Fitting a minibinder to an Fe-S oxidoreductase

The site on this Fe-S oxidoreductase, from an unclassified member of the Spirochaetota, mixes aromatic rings with charged side chains across loops and helices. That poses a chemical problem: a binder gains by covering greasy surface, but it pays for every polar group it takes out of water and leaves without a partner. Here a 77-residue minibinder meets that problem through edits chosen by a script. All structures and binding effects below are computed, not measured.

The target sequence: MKNTHAPFYKKGLQFECLKCGKCCSGFPGYVYLSEKDIDALAHFLGLDRRSFLKKYTRLVHVFNEPRLSLVEKARHDCVFWDKLCTVYPARPVQCRTYPFWKRHLVSEREWNRLSGFCPGINRGRVYSIKEIQYLMEQKPDYNLSRFSRDLPMEFPG

The starting binder: NKKKYTQDEVIKKIIKEFKKQEKKLKAAPKKNGLEDDPENFILKFLDRQLPNIDSITFSDEQVKEIFERIKKVLDEQ

Structure prediction before any mutation:
């Protein structure tokens, strides 16, 4: 059997969330929500699903695919950013798997460039190759047309 | 498995979304600092705007190529 070379992260990578908010504030963006994310956040906040969707989500289109995202506050902060992430224990999969996404892991160069943006890169405990691959493979289906539950017809802007 | 987009189709869509957001970013508070560092802008753009490209069925090489092309577009502006 012929092998390809092992990925650059075969011995693991260091990461630690410093809770600095650089990924959550001051810059326009999307936090996509799976059905499981919606349920976890609604439960954490003590809201029914419909109330959560109306208050905290917006419809967006990514390459013509409809998705739900968290809304933003003024100056593009995530709605749950207030000097800290107020829903940290119930963070969406997107936030929980950061920074172990495919595009960050294409090479050591691309991984190390994240340190110009996120101060937790190359810091903290070592994530093993198995942990990294597990996180990288957590990819919810964000396509609203494939959600199993009905959604409200109107969303906040 | 989903429809795979050609590299050019993906880049065109990403550049369109980038240009849509670029004006908002240039109007953002001055302390953002991203306008003076294009590499940090690309990284933050991808992290904030397109955090899950896999729903569009990118290969690892396509992800790398998209990143380099966005960087090139920013360098040309």
């Amino acid at each position: 059997m012929k092998n390809t070379h092992a990925p650059f992260y075969k011995k693991g990578l260091q990461f630690e969330c410093l809770k600095c908010g650089k990924c959550c504030s001051g810059f326009p963006g999307y936090v996509y929500l799976s059905e499981k994310d919606i349920d976890a956040l609604a439960h954490f906040l003590g809201l029914d699903r419909r109330s959560f969707l109306k208050k905290y989500t917006r419809l967006v289109h990514v390459f013509n695919e409809p998705r739900l995202s968290l809304v933003e506050k003024a100056r593009h902060d995530c709605v749950f950013w207030d000097k800290l992430c107020t829903v940290y224990p119930a963070r969406p999969v997107q936030c929980r798997t950061y920074p172990f996404w495919k595009r960050h892991l294409v090479s050591e160069r691309e991984w190390n460039r994240l340190s110009g943006f996120c101060p937790g890169i190359n810091r903290g405990r070592v994530y093993s190759i198995k942990e990294i691959q597990y996180l990288m493979e957590q990819k919810p289906d964000y396509n609203l047309s494939r959600f199993s539950r009905d959604l409200p017809m109107e969303f906040p802007g | 498995n989903k429809k795979k987009y050609t590299q050019d189709e993906v880049i065109k869509k990403i550049i369109k979304e980038f240009k849509k957001q670029e004006k908002k970013l240039k109007a953002a508070p001055k302390k953002n600092g991203l306008e003076d560092d294009p590499e940090n802008f690309i990284l933050k753009f991808l992290d904030r705007q397109l955090p899950n490209i896999d729903s569009i069925t990118f290969s690892d090489e396509q992800v790398k190529e998209i990143f380099e092309r966005i960087k090139k577009v920013l360098d040309e502006q």

Each round edits the reference, meaning the best binder so far, and is compared with it. The first reference is the starting binder, which cannot be placed on the target with confidence.

In round 1, p.Phe45Val + p.Leu46Asp is predicted to diminish binding. Both positions lie in the binder's second helix. Valine and aspartate are poorer helix formers than the residues they replace, so the fold may suffer, but neither version has a reliable pose from which to read contacts.

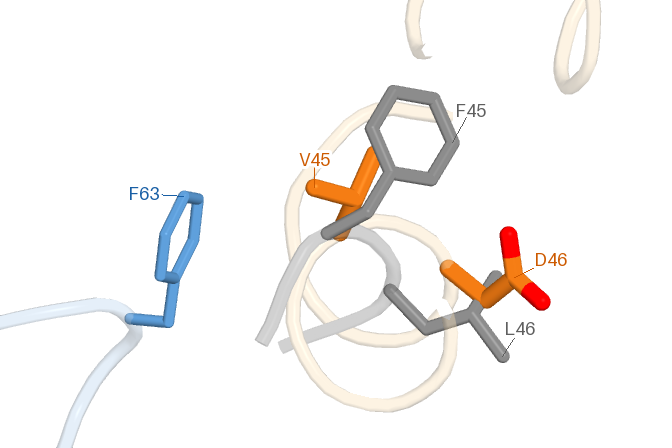
The p.Phe45Val + p.Leu46Asp edits near target Phe63, with the old binder laid onto the new pose, old side chains in gray, new ones in orange and the target in blue. Dashes in these pictures mark polar contacts in a single prediction; the text goes by what most predictions agree on, which may be fewer bonds.

Round 2 tries p.Leu50Ile, which is also predicted to diminish binding. The edit moves a side-chain branch closer to the backbone in the loop after the second helix. With placement still uncertain, no contacts explain the loss, and the starting binder stays.

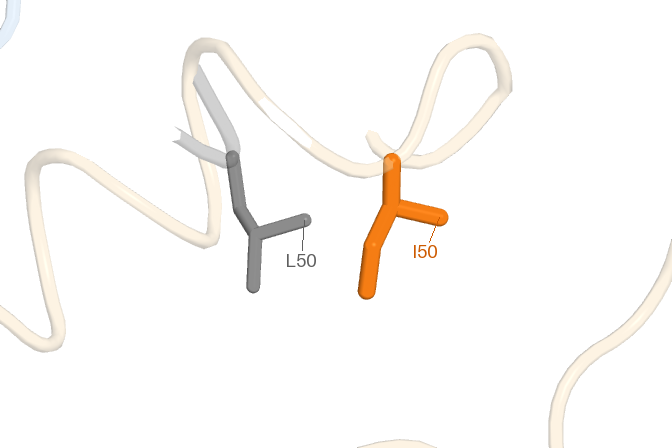
The p.Leu50Ile edit, with the old binder laid onto the new pose and no target residue near enough to draw.

Round 3 brings p.Ile14Thr + p.Asn32Leu + p.Asn40Ala, a combination predicted to boost binding. The binder now takes a credible pose. Its Leu32, in the first helix, rests against target Phe27, while Ala40 in the second helix grazes target Phe117. Binder Thr14 makes no consistent contact. Trading polar amides for hydrocarbon plausibly suits these aromatic rings, though no edit can be credited alone. All three enter the reference.

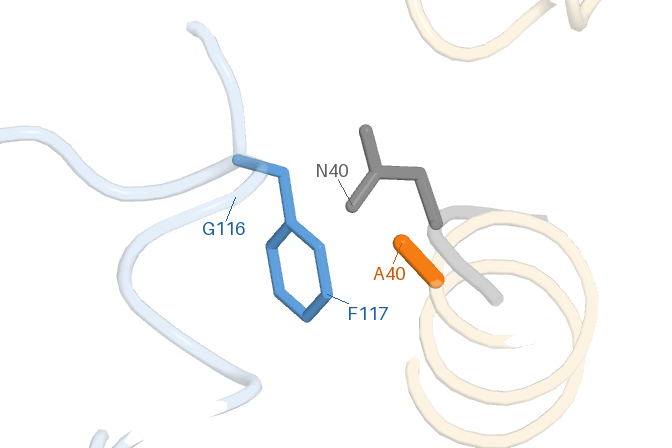
The p.Asn40Ala edit beside target Gly116 and Phe117.

With p.Lys24Glu in round 4, predicted binding is essentially unchanged. The first-helix lysine lies against target Pro28 and His76; glutamate keeps only the histidine and adds a hydrogen bond to it. Binder Gln21 takes over at target Pro28, while some contact with target Phe63 goes. The exchanges appear to cancel, and the reference keeps lysine.

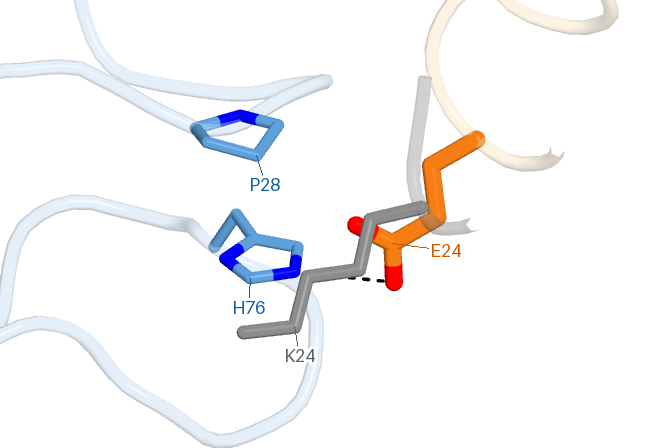
The p.Lys24Glu edit with target Pro28 and His76.

Round 5, p.Tyr5Ile + p.Val10Met, also leaves predicted binding about level. Old and new residues alike, near the binder's N-terminus, touch target Phe63, but isoleucine loses the tyrosine's hydrogen bond to that residue's backbone. Elsewhere, binder Ile53 moves from target Phe63 to target Tyr32 and Tyr142, and binder Asp54 gains a salt bridge to target Arg67, perhaps offsetting the loss. Neither edit is kept.

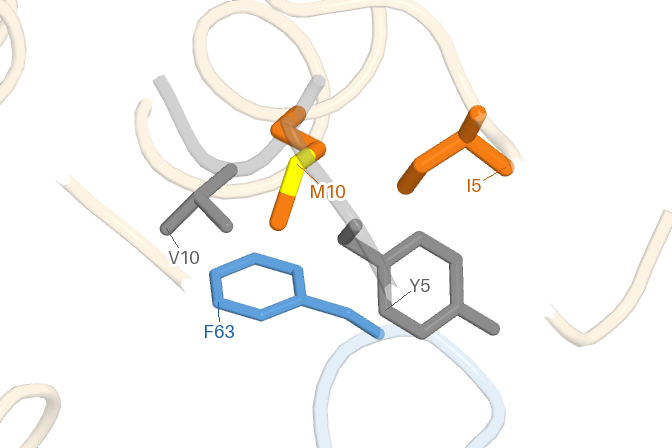
The p.Tyr5Ile + p.Val10Met edits around target Phe63, with the old binder laid onto the new pose.

In round 6, p.Leu34Glu is predicted to diminish binding sharply and is dropped. Leu34, in the loop between the binder's first two helices, only brushes target Gly116 and Phe117, yet the variant has no dependable pose. So light a contact hardly explains the size of the loss. A charge may be unwelcome beside the ring, or leucine may help shape the binder's own loop.

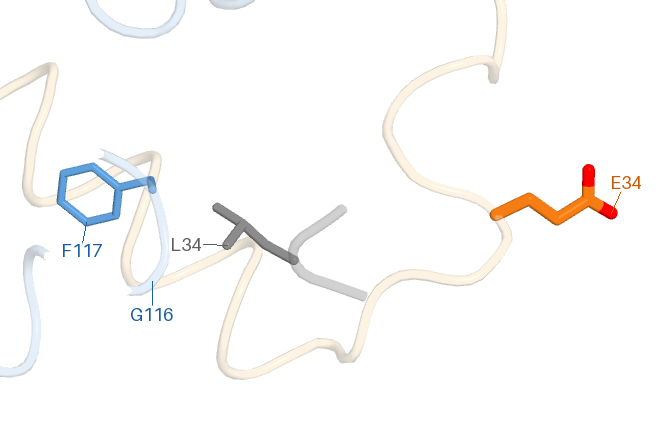
The p.Leu34Glu edit near target Gly116 and Phe117, with the variant laid onto the earlier pose.

Round 7 pairs p.Tyr5Arg + p.Ala28Trp, and predicted binding holds steady. In the first helix, Ala28 touches only target Phe27, whereas tryptophan also reaches target Gly26, Pro28 and His76. Binder Arg5, however, gives up the tyrosine's hold on target Phe63, and binder Lys24 leaves target His76. A gain may be masking a loss, but the pair cannot show that. The reference is unchanged.

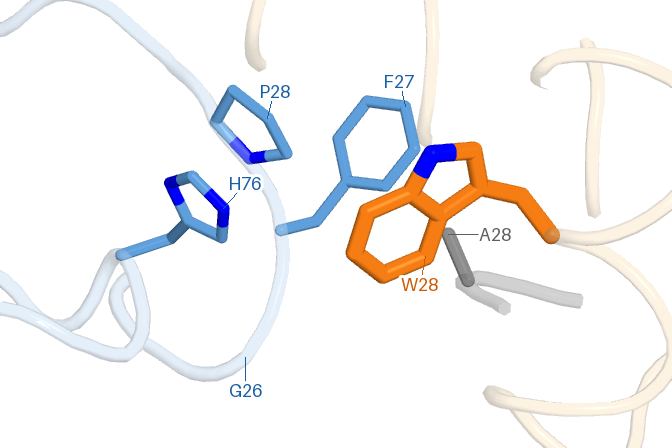
The p.Ala28Trp edit with target Gly26, Phe27, Pro28 and His76.

The edits of round 8, p.Leu32Ile + p.Asp47Gln, are predicted to diminish binding greatly. In the reference, Leu32 covers target Phe27, and second-helix Asp47 sits against target Trp101, with a salt bridge to target Arg103 and a hydrogen bond to target His104. The variant cannot be reliably placed and is discarded. Neutral glutamine cannot make that salt bridge, although isoleucine's different shape could matter too.

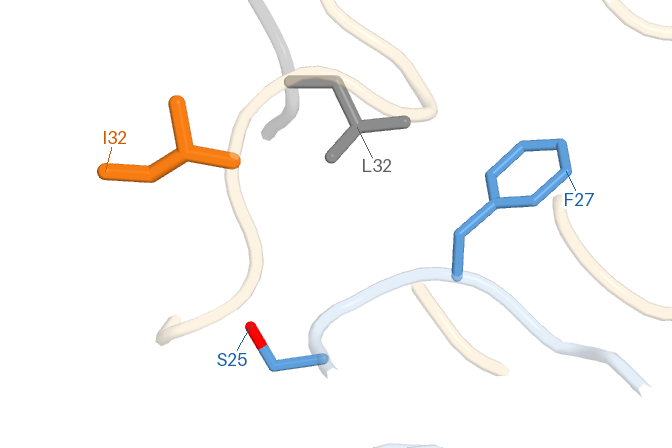
The p.Leu32Ile edit near target Ser25 and Phe27, with the variant laid onto the earlier pose.

Round 9 makes the single edit p.Asn52Leu, which is predicted to boost binding. In the binder's third helix, asparagine only skims target Trp101 and Arg103, while leucine settles against target Gln94 and Trp101. Binder Glu17 also gains contact with target Val62 and Phe63, including a hydrogen bond to the latter's backbone. A nonpolar side chain probably suits these aromatic surroundings better than an amide does. Leu52 is carried forward.

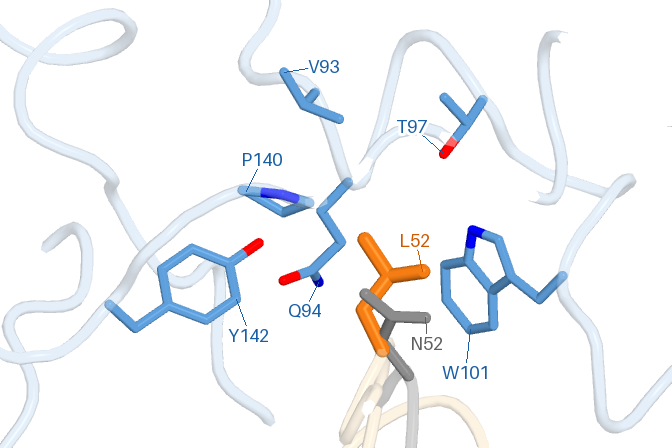
The p.Asn52Leu edit among target Gln94, Trp101 and Tyr142.

Round 10, p.Ala28Ser + p.Asp47Tyr + p.Ile56Val, is predicted to diminish binding. Binder Ser28 loses the alanine's contact with target Phe27. Binder Tyr47 reaches target Cys23, Tyr98, Trp101 and Phe117, but forfeits the aspartate's bonds to target Arg103 and His104. Loop position 56 trades a glancing touch on target Phe63 for one on target Arg103. The added aromatic contact seems not to repay the combined losses, and none of the edits stays.

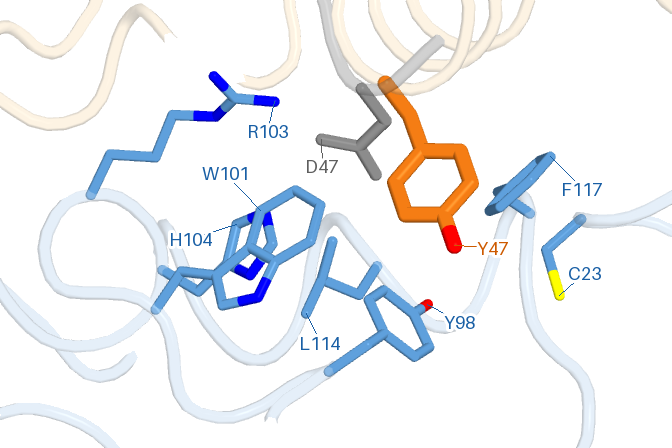
The p.Asp47Tyr edit with target Cys23, Tyr98, Trp101, Arg103, His104 and Phe117.

In round 11, p.Lys44Arg + p.Asp47Glu + p.Arg48Asp is predicted to diminish binding severely. All three sit in the second helix. Binder Lys44 lies along target Phe27 and Phe117 and hydrogen bonds to the backbone of target Lys22, while binder Arg48 bonds to the backbones of target Cys23 and Phe27. Long basic side chains can cover rings and donate hydrogen bonds at their tips, which aspartate cannot mimic. The edits also lengthen the acid facing target Arg103. No trustworthy pose survives to apportion the blame, and the reference stands.

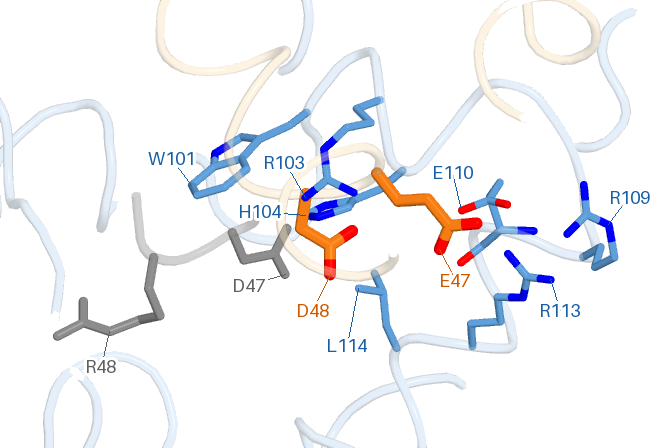
The p.Asp47Glu + p.Arg48Asp edits near target Trp101, Arg103 and His104, with the variant laid onto the earlier pose.

Round 12 tests p.Pro51Met, which is likewise predicted to diminish binding by a wide margin. Proline opens the third helix and nestles against target Tyr32, Gln94 and Trp101; with methionine, the binder's placement becomes uncertain. The compact ring probably supplies both a close fit and a restrained backbone, which a long, flexible side chain would not. Proline stays.

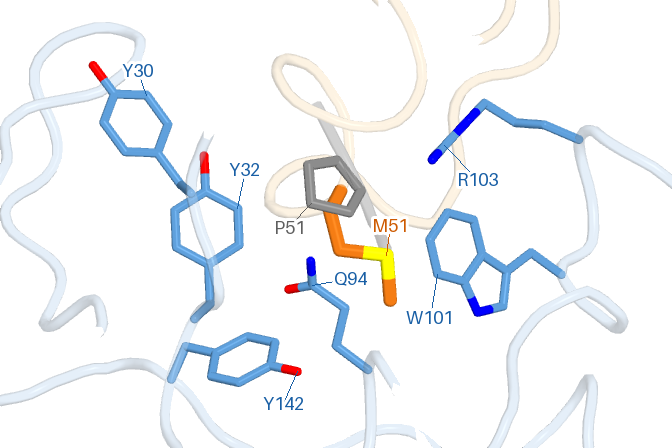
The p.Pro51Met edit with target Tyr32, Gln94 and Trp101.

Round 13 introduces p.Pro29Arg + p.Gln49Tyr, together predicted to boost binding. At the end of the second helix, Gln49 touches target Tyr30 and hydrogen bonds to the backbone of target Pro28. Tyrosine gives up that bond but spreads across target Pro28, Gly29 and Tyr30, and its backbone still bonds to target Tyr32. A flat ring may suit this proline-glycine stretch. Position 29 has no lasting target contact either way, though removing proline could steady the first helix. Both edits join the reference.

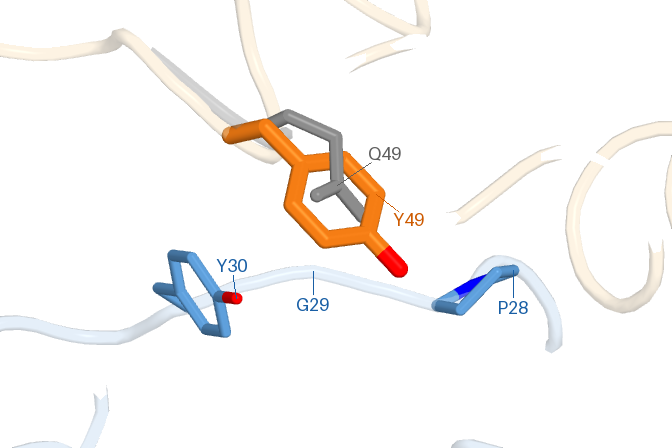
The p.Gln49Tyr edit beside target Pro28, Gly29 and Tyr30.

In round 14, p.Phe41Met + p.Arg48Glu is predicted to diminish binding steeply. Both original second-helix residues press on target Phe27, and binder Arg48 also touches target Gly29 and pairs backbone to backbone with target Tyr30. The variant lacks a convincing pose and is set aside. An acid at position 48 again accompanies a large loss, but as in round 11 it does not come alone.

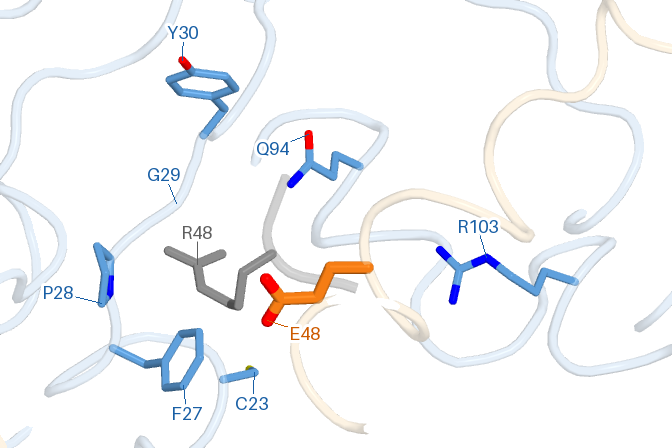
The p.Arg48Glu edit near target Phe27, Gly29 and Tyr30, with the variant laid onto the earlier pose.

The round 15 pair, p.Gln7Pro + p.Ile56Leu, is predicted to boost binding. Position 7, early in the first helix, has no stable target contact before or after. Binder Ile56 rests on target Phe63, whereas leucine only grazes it and target Lys139, so the local contacts do not explain the gain. It may arise elsewhere: binder Val10 meets target Phe63, and binder Asp37 and Glu39 form salt bridges with target Arg113 and Arg109, respectively. Binder Asp60 also escapes the like charge of target Glu110, although some packing on target Phe117 and Arg103 is lost. Both edits are kept.

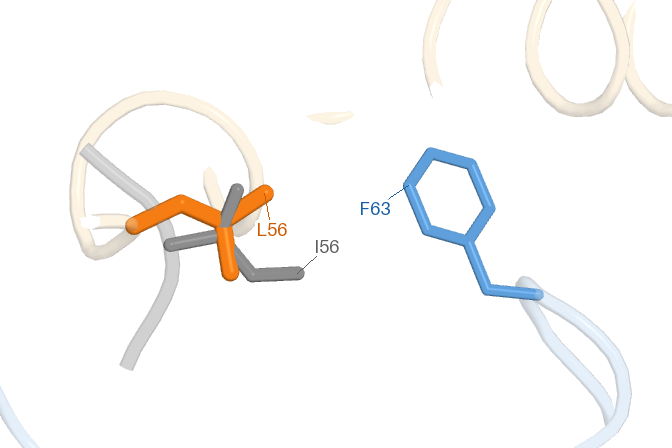
The p.Ile56Leu edit near target Phe63, with the old binder laid onto the new pose.

Round 16 combines p.Leu34Val + p.Glu68Lys and is predicted to diminish binding. Valine loses the leucine's light touch on target Phe117. In the fourth helix, lysine removes a like-charge approach to target Glu110 but finds no steady partner. The salt bridge from binder Asp37 to target Arg113 disappears, while one from binder Asp60 to target Arg109 appears. Relieving a repulsion is evidently not enough in this pairing, and neither edit is adopted.

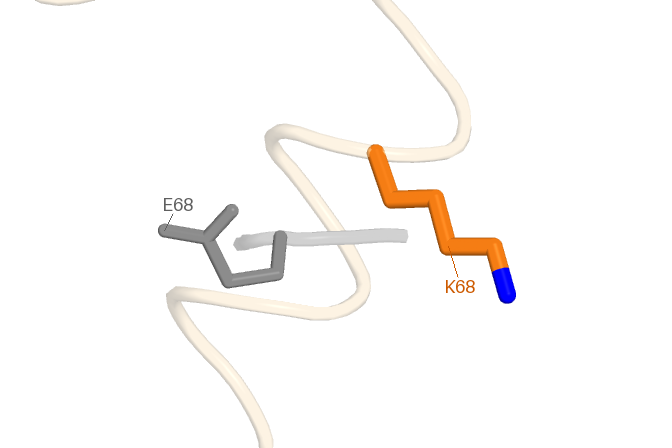
The p.Glu68Lys edit, with the old binder laid onto the new pose and no target residue close enough to show.

In round 17, p.Tyr49Leu + p.Leu52Ser is predicted to diminish binding. Leucine at 49 keeps the tyrosine's partners. Binder Leu52, which by now lies among target Tyr32, Val62, Phe63 and Tyr142, becomes a serine that retains only the first of these and hydrogen bonds to target Arg67. Lost nonpolar contact at 52 would fit the lesson of round 9, though losing the ring at 49 may contribute. The reference keeps both its residues.

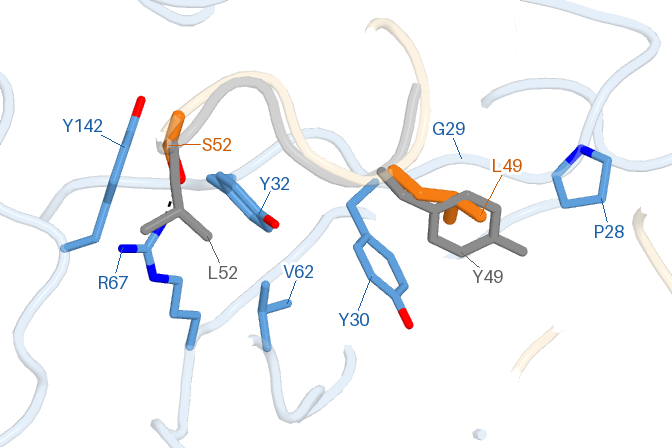
The p.Tyr49Leu + p.Leu52Ser edits with target Pro28, Tyr30, Tyr32, Val62, Arg67 and Tyr142.

Round 18 makes p.Ile53Leu, an edit predicted to diminish binding and so left behind. Either side chain touches target Phe63 from the third helix, but the surroundings change. Binder Leu52 regains target Gln94 and Trp101, while binder Val10, Lys16 and Asp37 lose their respective links to target Phe63, Asn64 and Arg113. Isoleucine's shape may help set how the whole binder sits.

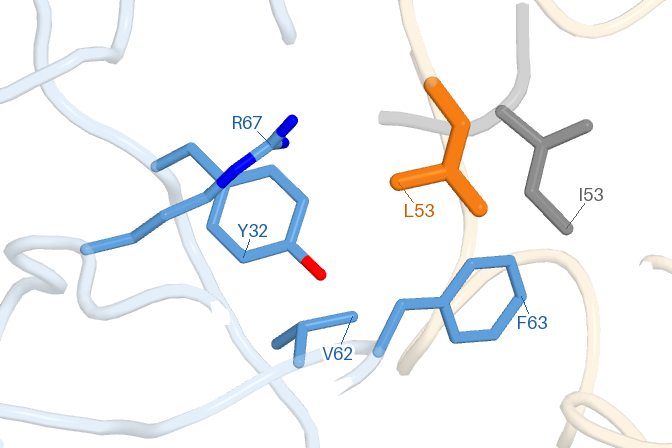
The p.Ile53Leu edit among target Tyr32, Val62, Phe63 and Arg67.

For round 19, p.Ala28Leu + p.Leu56Asp is predicted to diminish binding. Binder Leu28 touches target Phe27 and Pro28, as alanine does, and binder Asp56 turns a faint contact with target Lys139 into a salt bridge. The pose shifts, however: binder Val10 leaves target Phe63, and hydrogen bonds to target Asn64 and Tyr30 break. The new bridge and fresh packing by binder Leu43 apparently fail to compensate, so the reference holds.

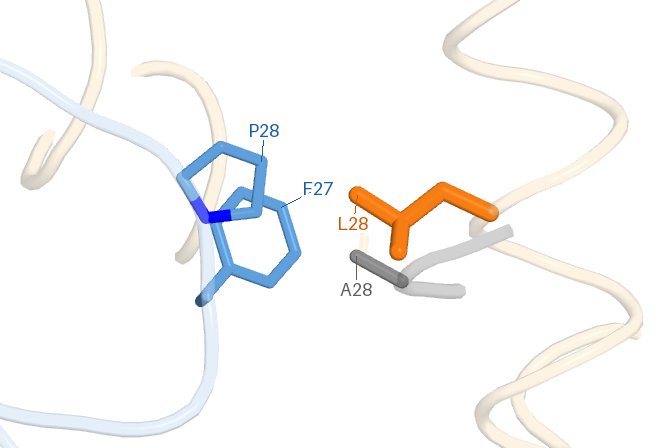
The p.Ala28Leu edit beside target Phe27 and Pro28.

The best design overall is the reference from round 15, which has a confidently modelled interface and is predicted to bind far better than the start. It carries p.Gln7Pro + p.Ile14Thr + p.Pro29Arg + p.Asn32Leu + p.Asn40Ala + p.Gln49Tyr + p.Asn52Leu + p.Ile56Leu.

Its sequence: NKKKYTPDEVIKKTIKEFKKQEKKLKAARKKLGLEDDPEAFILKFLDRYLPLIDSLTFSDEQVKEIFERIKKVLDEQ

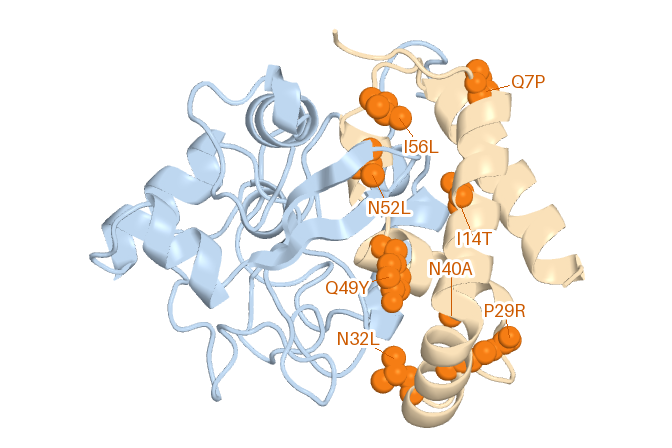
The final complex, with the target in pale blue, the binder in pale orange and side chains that differ from the start as orange spheres.

The predictions favor a binder that covers this target's aromatic residues with well-fitted nonpolar groups. Binder Leu25, Ala28, Leu32 and Phe41 gather around target Phe27, and binder Tyr49 lies across target Pro28 to Tyr30. Binder Tyr5, Val10, Leu50, Leu52 and Ile53 meet target Phe63, while binder Pro51 fits against target Tyr32 and Trp101. Single edits give the clearest support to proline at 51, leucine at 52, isoleucine at 53 and, despite its scant contact, leucine at 34.

Among polar residues, the predictions favor a short acid at binder position 47, facing target Arg103 and His104, and long basic side chains at 44 and 48, although that evidence comes from combined edits. They argue against an acid at 34, and probably against an acid at 48 or a small polar residue at 52. They also discourage trading established contacts for a new salt bridge or a larger ring, and treating leucine and isoleucine as interchangeable.